Researcher: The site is a mostly helical surface where lysines and arginines mingle with an exposed aspartate, a histidine and small hydrophobic patches. How does an antibody satisfy those polar groups while still fitting closely? The target is NADH dehydrogenase [ubiquinone] 1 alpha subcomplex subunit 5.

Target sequence: MAGLLKKTTGLVGLAVCETPHERLKILYTKILDVLGHIPKNAAYRKYTEQITNEKLSMVKAEPDVKKLEERLQGGQIEEVILQAENELSLARKMIQWKPWEPLVEEPPASQWKWPI

Starting antibody Fv: VH: QVQLTESGPGLVAPSQSLSITCTVSGFSLTQLSVHWVRQPPGKGLEWLVVILGGDITEYNSALKSRLSISKDNSKSQVFLKMNSLQTDDTAMYYCARGPLMDYWGQGTTLTVSS VL: DIELTQSPATLSVTPGDSVSLSCRASQSIDDYLHWYQQKSHESPRLLIKYASTLASGIPSRFSGSGSGTDFTLSINSVETEDFGMYFCQQDKNFPYTFGGGTKLEIK

Folding the sequences together gives this model.
């Protein structure tokens, strides 16, 4: 791990991560794994797989946490970790919802404001 | 229908190498990951390694120096190789479909004995 | 490595009883805890994913709860087909690890 650990993130409810490279590598790898359940031609998969592969490459190539933060452009590394955790959660939900598949029945017009 | 089937040598002498094949059907190795897990007789499960559809691999660090995983997407086969076998490597070896290991093969027994 | 400790090691019950199996992690694993069933001479079968979500095809008498370090698998009204081994597994960090198992056996 390059660089010095900060004492706080300065953000409520967001603790300092001592091993950010290890955590991000795990999260991005798990996101890519979950995406395998989504058809390759689904827009969500295409976009998310590309971005996640790019971020994983940056994590592997940049040992300095401060420089990695700048390259990832997601705020502090702990915010980037939270974003990755949220993406993994979304990917888990996407394989349950399967929004790339046709609906069994046509939704009411009022449901276009997701979620209702 | 999702199926995984392991095949291996059965009996191997100590210090030799193991090569086990997992043949899959019902899903594409270019899309879904495959894990290897072993279970010594009468004991629990030990995760060994995963290979993702994009060829990213992650190994159990305790065994990484002795393990390698590869695959042939066109043959729907995943290969596990383990070097420097010892008697405590005796176990049932399973392959399982990722990410959550929801489908498992029947397993293949490896016995390491002189 | 994250260690998972299951208790009890063996649980003897009569069909129709309700039971709970415990899994404790050596550090927080959030909800990255999954449960497997393994019957004699069979491969493991995924029961519960992410601490509390039933896997496809699993009867509703199975349920999971917990987060962080303490997790429970519950079986409401055990059936004869439920006897066997139960393992918890974490995938928060590499290496993925399994608990030592709980044997559910007929009293």
């Amino acid at each position: 791990m390059a660089g010095l650990l900060k004492k706080t993130t300065g953000l409520v409810g967001l603790a300092v991560c001592e091993t950010p490279h290890e955590r991000l590598k795990i999260l991005y790898t798990k996101i890519l794994d979950v995406l395998g359940h989504i058809p390759k031609n689904a827009a969500y998969r295409k976009y998310t797989e590309q971005i996640t592969n790019e971020k994983l490459s940056m994590v592997k190539a940049e040992p300095d946490v401060k420089k990695l933060e700048e390259r990832l452009q997601g705020g502090q590394i702990e915010e980037v970790i939270l974003q990755a955790e949220n993406e993994l959660s979304l990917a888990r939900k996407m394989i349950q919802w399967k929004p790339w598949e046709p609906l069994v029945e046509e939704p009411p017009a009022s449901q276009w404001k997701w979620p209702i | 229908q999702v199926q995984l089937t392991e095949s291996g040598p059965g009996l191997v002498a100590p210090s030799q190498s193991l090569s086990i094949t997992c043949t899959v059907s019902g899903f594409s190795l270019t899309q879904l990951s495959v894990h290897w897990v072993r279970q010594p007789p009468g004991k629990g499960l030990e995760w060994l390694v995963v290979i993702l559809g994009g060829d990213i691999t992650e190994y159990n660090s305790a065994l990484k120096s002795r393990l390698s995983i590869s695959k042939d997407n066109s043959k729907s086969q995943v290969f596990l190789k383990m070097n420097s076998l010892q008697t405590d490597d005796t176990a049932m070896y399973y392959c399982a479909r990722g990410p959550l290991m929801d489908y498992w093969g029947q397993g293949t027994t490896l016995t390491v004995s002189s | 490595d994250i260690e998972l400790t299951q208790s009890p090691a063996t649980l003897s019950v009569t069909p129709g009883d309700s039971v709970s199996l415990s899994c404790r992690a050596s550090q927080s694993i959030d909800d990255y805890l999954h449960w497997y069933q393994q019957k004699s001479h069979e491969s493991p079968r995924l029961l519960i994913k992410y601490a509390s979500t039933l896997a496809s095809g699993i009867p509703s008498r199975f349920s999971g709860s917990g987060s962080g370090t303490d997790f429970t698998l519950s079986i409401n009204s055990v059936e004869t087909e439920d006897f066997g081994m139960y393992f918890c597994q974490q995938d928060k960090n590499f290496p993925y690890t399994f608990g030592g198992g709980t044997k559910l056996e007929i009293k």

Modeller: Every structure and outcome here is a computational prediction, with no assay behind it. Numbering is sequential along each chain, and binder residues carry VH or VL. Initially, VH sits over target T29, D33 and H37, while VL reaches target R23, K30 and R92. Each step is compared with the baseline, the best design so far.

Researcher: How does VH P99→A, in CDR-H3, affect recognition of the target?

Modeller: Predicted recognition improves. The proline rests against target D33, V34 and H37. Alanine keeps the packing on D33 and V34 and adds backbone hydrogen bonds to D33 and H37, plausibly because it restores the amide NH that proline lacks. The pose also shifts: VH I56 meets target T29, and VH E58 loses its salt bridge to target K25. This becomes the baseline.

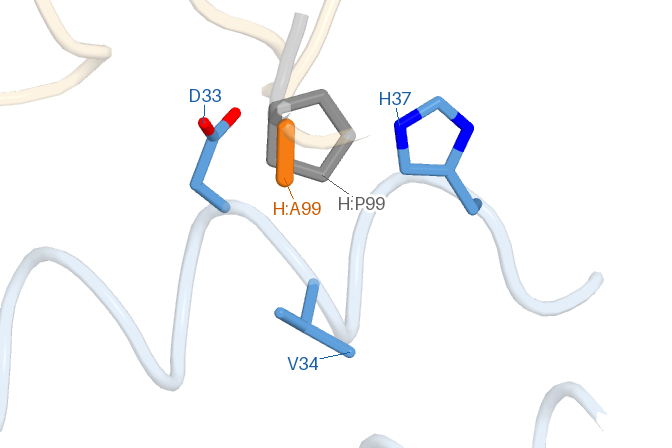
VH P99→A beside target D33, V34 and H37, with the old side chain gray, the new one orange and target residues blue. Here and below, any dashes link polar atoms that lie close in one sampled model; the description keeps to bonds found in a majority of the models.

Researcher: Can VH G54→D with VL D31→E be regarded as beneficial?

Modeller: Yes, the pair is predicted to help. In CDR-H2, the glycine only grazes target K60, whereas aspartate forms a salt bridge with it and packs against target T29 and L56. In CDR-L1, the longer glutamate turns a faint contact with target Q96 into a hydrogen bond and pairs with target K93. Acids suit these lysines, though the credit cannot be divided. Both carry forward.

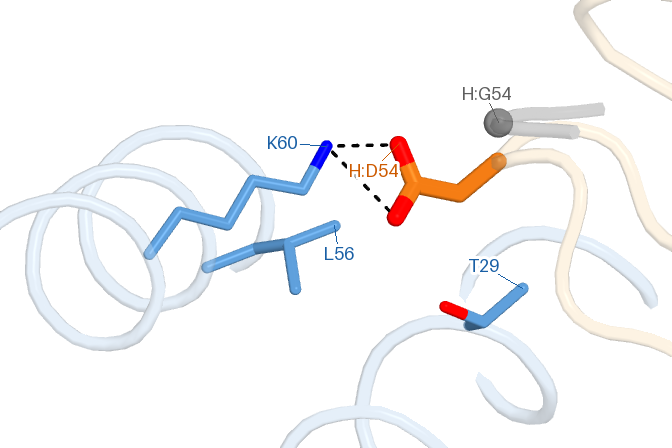
VH G54→D with target T29, L56 and K60.

Researcher: I'm considering a variant with VH L52→G, VH G98→R and VL Y96→W. Does it bind better or worse than the baseline?

Modeller: Far worse, by prediction, and no reliable pose emerges. Glycine removes the leucine that covers target T29 and D33. The other mutations add bulk where VH G98 skirts target D33 and H37 and VL Y96 brushes target K30. Lost packing or crowding could be responsible.

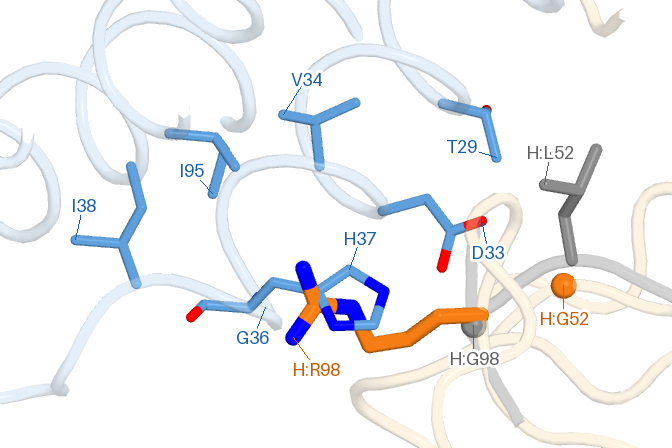
VH G98→R and VH L52→G overlaid on the earlier pose, with target T29, D33, V34, G36, H37, I38 and I95.

Researcher: Evaluate the effect on affinity of VH L32→K, VL Y32→W and VL K49→L.

Modeller: Predicted affinity decreases. In CDR-H1, lysine hydrogen-bonds to the backbone of target G36 but gives up leucine's packing on target H37. Tryptophan still lies against target R92 but loses tyrosine's hydrogen bond to target S89. The framework leucine removes a positive charge near target K98, yet loosens the contact with target I95. The losses seem to outweigh the gains, so the baseline stays.

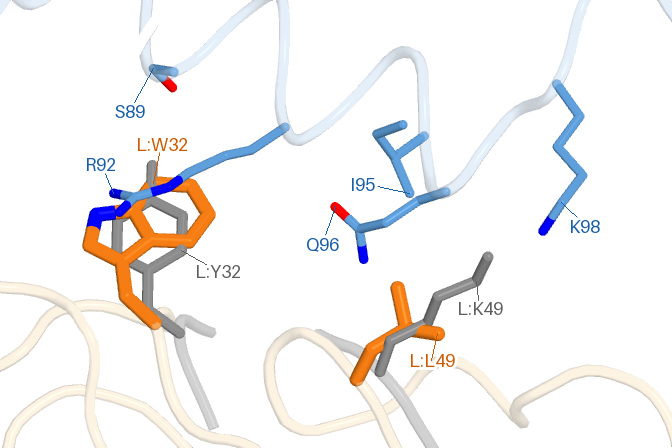
VL Y32→W and VL K49→L with target S89, R92, I95, Q96 and K98.

Researcher: Does VH S33→H bind more tightly or more loosely than the baseline?

Modeller: Much more loosely in the prediction, with no dependable pose. This CDR-H1 serine holds target D33 through both backbone and side-chain hydrogen bonds. Histidine can donate a hydrogen bond too, but its ring probably cannot fit where the small hydroxyl does. Here the loss traces to a single mutation.

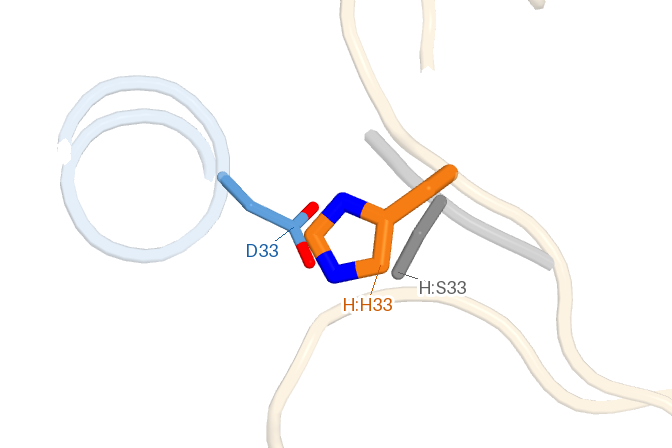
VH S33→H overlaid on the earlier pose, with target D33.

Researcher: What does VL S52→N do to recognition?

Modeller: Predicted recognition is essentially the same. The CDR-L2 serine has no lasting contact, and asparagine reaches target Q96 with a hydrogen bond. An exposed bond like this may merely replace one with water. It is not kept.

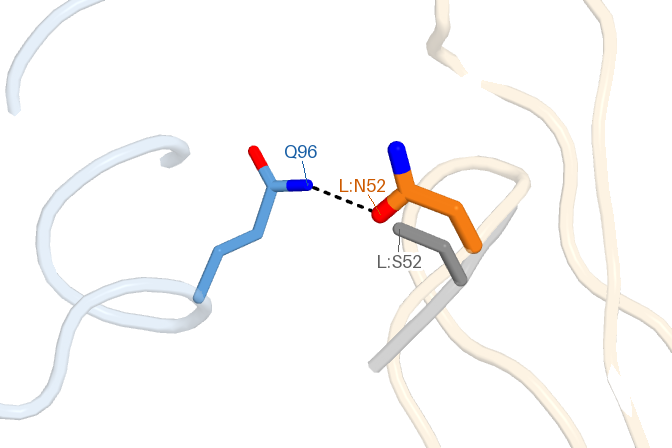
VL S52→N with target Q96.

Researcher: Is VH E58→Q together with VL S52→N beneficial?

Modeller: No, it is computed to be inconsequential. In CDR-H2, glutamate and glutamine alike just brush target I26, so the charge appears to matter little. The asparagine now only grazes target Q96, suggesting that its hydrogen bond is fragile. Neither is adopted here.

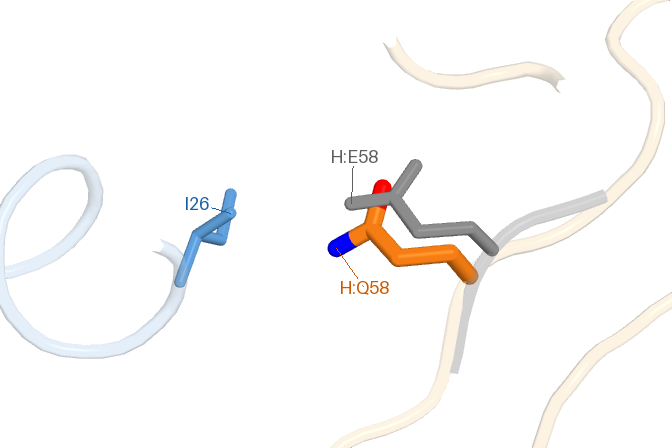
VH E58→Q with target I26.

Researcher: Should I expect better or worse binding from VH L32→F with VH I56→V?

Modeller: Neither; predicted binding is about the same. Phenylalanine covers target G36 and H37 as leucine does. Valine keeps isoleucine's contact with target T29 and adds target K25 and I26, but elsewhere VL Y32 loses its bond to target S89. These hydrophobic swaps seem tolerated, and the baseline stands.

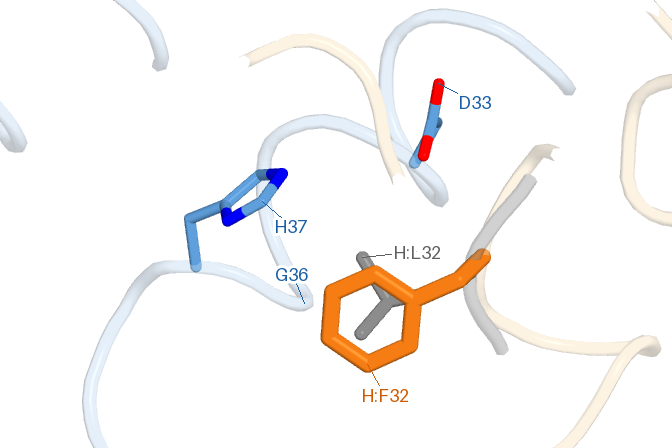
VH L32→F with target D33, G36 and H37.

Researcher: Assess VL F94→R for affinity.

Modeller: There is no discernible effect on predicted affinity. The CDR-L3 phenylalanine leans on target K30, while arginine finds no stable partner. VH L52 picks up packing on that lysine, which may compensate. The ring looks dispensable, but the mutation is not kept.

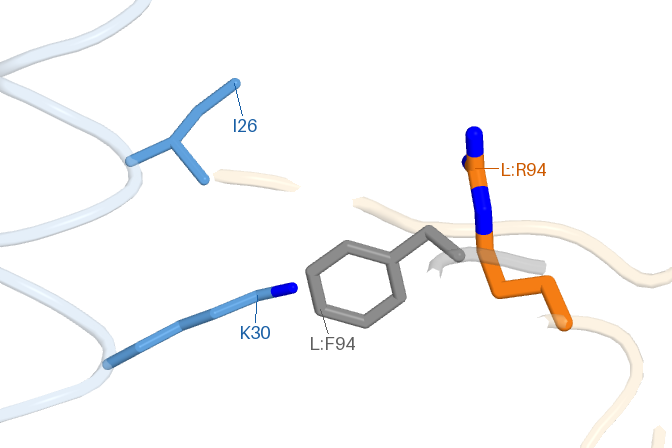
VL F94→R with target I26 and K30.

Researcher: Is binding tighter or looser with VH G53→L and VL Y96→M?

Modeller: Neither; the variant is modelled to bind about as well. Leucine gives an unengaged CDR-H2 position packing against target L32 and D33, while methionine drops tyrosine's slight touch on target K30. The contacts don't explain why the added packing brings no gain. The baseline is unchanged.

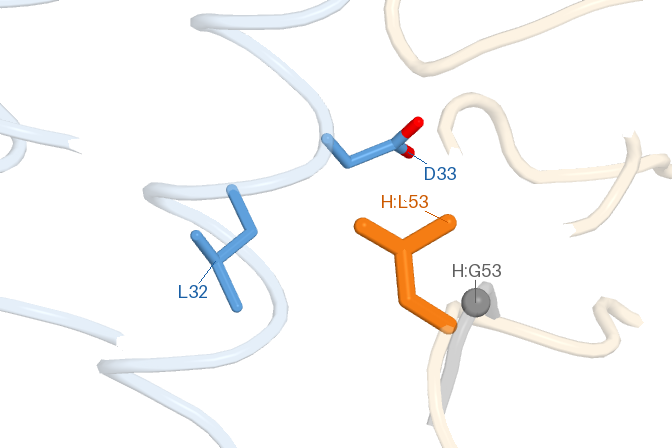
VH G53→L with target L32 and D33.

Researcher: How do VH L52→F, VH E58→Q and VL A55→E affect recognition?

Modeller: Predicted recognition improves. Phenylalanine keeps leucine's contacts with target T29 and D33 and extends to target K30, whose aliphatic stem can support a ring. Glutamine now packs against target I26, and VH I56 gains target K25. VL position 55, in CDR-L2, has no steady contact before or after. Since VH E58→Q made no difference in its earlier pairing, the ring is a plausible contributor, but nothing isolates it. All three enter the baseline.

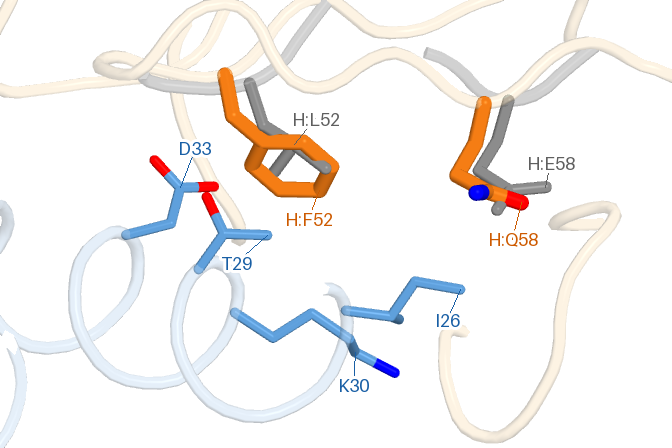
VH L52→F and VH E58→Q with target I26, T29, K30 and D33.

Researcher: Do VH L32→I, VH S33→D and VL Y32→M benefit engagement?

Modeller: No, they are predicted to be severely detrimental, leaving no trustworthy pose. Aspartate replaces the serine bonded to target D33, likely setting acid against acid. Isoleucine changes the shape resting on target G36 and H37, and methionine has no hydroxyl for target S89. The serine's loss is my main suspect, though the others may contribute.

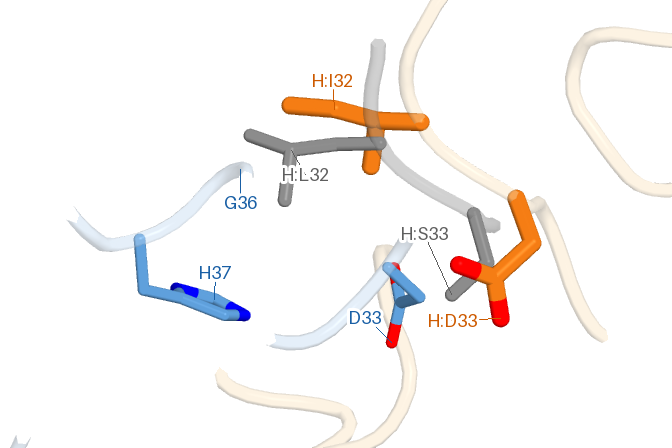
VH L32→I and VH S33→D with target D33, G36 and H37.

Researcher: If I order VL Y50→R, VL D91→Y and VL Y96→I together, is binding better or worse?

Modeller: Predicted binding drops sharply, and the pose is uncertain. In the baseline, VL Y50 in CDR-L2 lies across target R92, I95 and Q96, and VL D91 in CDR-L3 forms a salt bridge with that arginine. Removing the acid and adding a positive charge probably makes this basic patch unwelcoming. VL Y96 only skims target K30, so it is a weaker suspect.

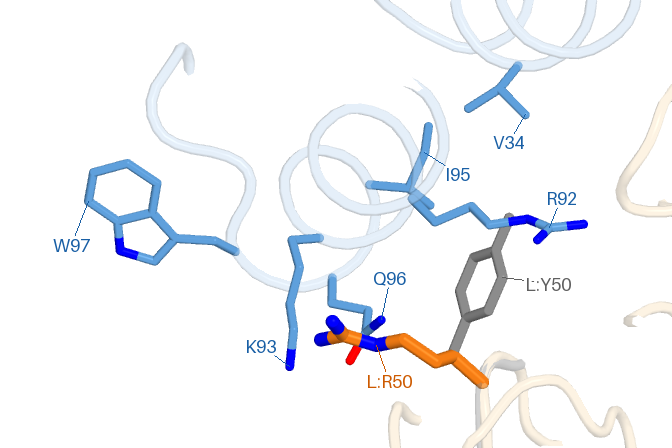
VL Y50→R overlaid on the earlier pose, with target V34, R92, K93, I95, Q96 and W97.

Researcher: Evaluate affinity with VH L32→V, VL Y32→D and VL T53→R.

Modeller: Predicted affinity decreases greatly. The shorter valine loses target G36 and H37 and only grazes target D33. Aspartate trades tyrosine's packing on target R92 and bond to target S89 for a salt bridge with R92. Arginine, in CDR-L2, lies against target Q96 more fully than threonine does, but VL E31 loses its bridge to target K93. The new contacts apparently cannot replace the old.

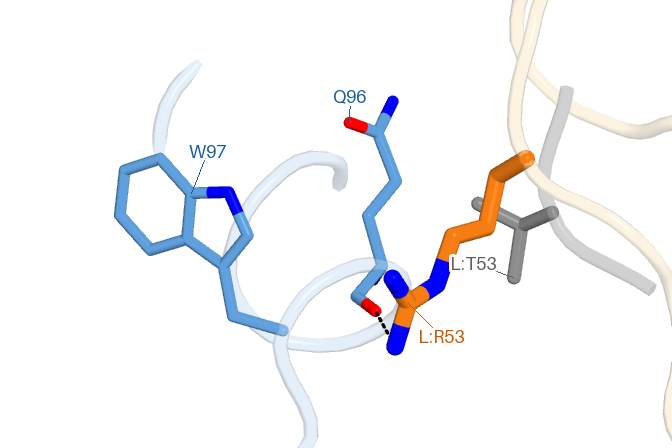
VL T53→R with target Q96 and W97.

Researcher: Do VH S33→E, VH F52→Y and VL Y32→P tighten or loosen binding?

Modeller: They are predicted to loosen it greatly, with no credible pose. Glutamate puts bulk and negative charge where serine bonds to target D33. Tyrosine adds a hydroxyl to the ring over target T29, K30 and D33. Proline removes the side chain serving target S89 and R92 and may distort CDR-L1. The individual effects cannot be separated.

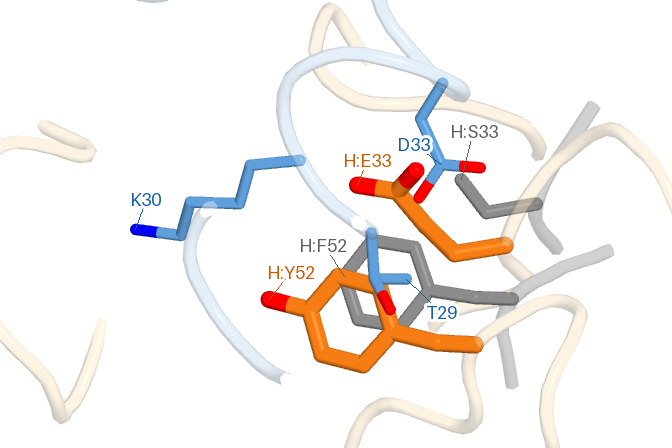
VH F52→Y and VH S33→E with target T29, K30 and D33.

Researcher: What happens to recognition with VH D54→N?

Modeller: It looks essentially the same in the prediction. Asparagine keeps the hydrogen bond to target T29 but loses the salt bridge to target K60. That charge therefore seems unnecessary, despite arriving in a successful pair. The baseline retains aspartate.

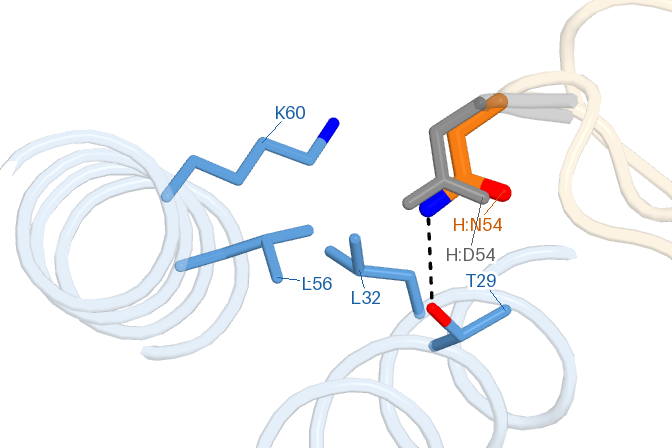
VH D54→N with target T29, L32, L56 and K60.

Researcher: Can VH S33→E, VH G98→R and VH D102→T be regarded as beneficial?

Modeller: No, they are predicted to be highly detrimental, and no convincing pose is found. The serine's bonding to target D33 is again disturbed, arginine may crowd the glycine's place beside target D33 and H37, and threonine replaces the CDR-H3 aspartate bonded to H37. All three impinge on the same small region.

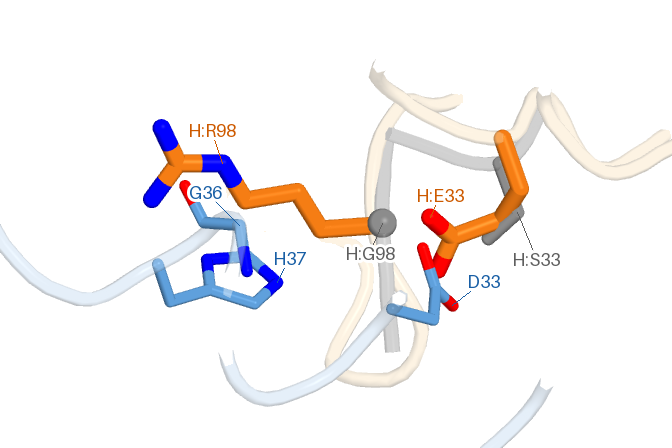
VH G98→R and VH S33→E overlaid on the earlier pose, with target D33, G36 and H37.

Researcher: Which design is best overall?

Modeller: The one carrying VH L52→F, G54→D, E58→Q and P99→A, with VL D31→E and A55→E. It is predicted to bind far better than the start, with a confidently modelled interface.

Its sequence: VH: QVQLTESGPGLVAPSQSLSITCTVSGFSLTQLSVHWVRQPPGKGLEWLVVIFGDDITQYNSALKSRLSISKDNSKSQVFLKMNSLQTDDTAMYYCARGALMDYWGQGTTLTVSS VL: DIELTQSPATLSVTPGDSVSLSCRASQSIDEYLHWYQQKSHESPRLLIKYASTLESGIPSRFSGSGSGTDFTLSINSVETEDFGMYFCQQDKNFPYTFGGGTKLEIK

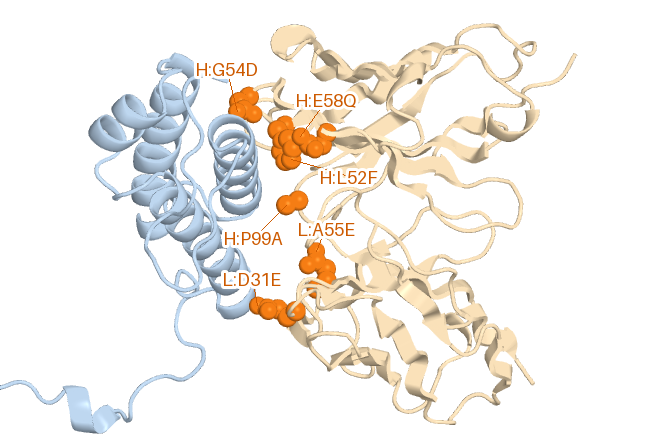
The final complex, with the target pale blue, the binder pale orange and side chains that differ from the start as orange spheres.

Researcher: So what does this target want from a binder?

Modeller: The predictions favor a close fit around target D33 and H37: a small hydroxyl at VH 33, alanine rather than proline at VH 99, and an aspartate at VH 102 bonding to H37. Leucine or phenylalanine at VH 32 covers target G36 and H37, and phenylalanine at VH 52 spans target T29, K30 and D33. Around target R92, K93 and Q96, the favored design offers tyrosines at VL 32 and 50 and acids at VL 31 and 91, although those roles are inferred from contacts and combined mutations.

VH 54 tolerates losing its charge, and VL 52 and 94 look forgiving. The predictions argue against bulk at VH 33 and, less directly, against acids there, arginine at VH 98, and stripping the rings or acids from around target R92.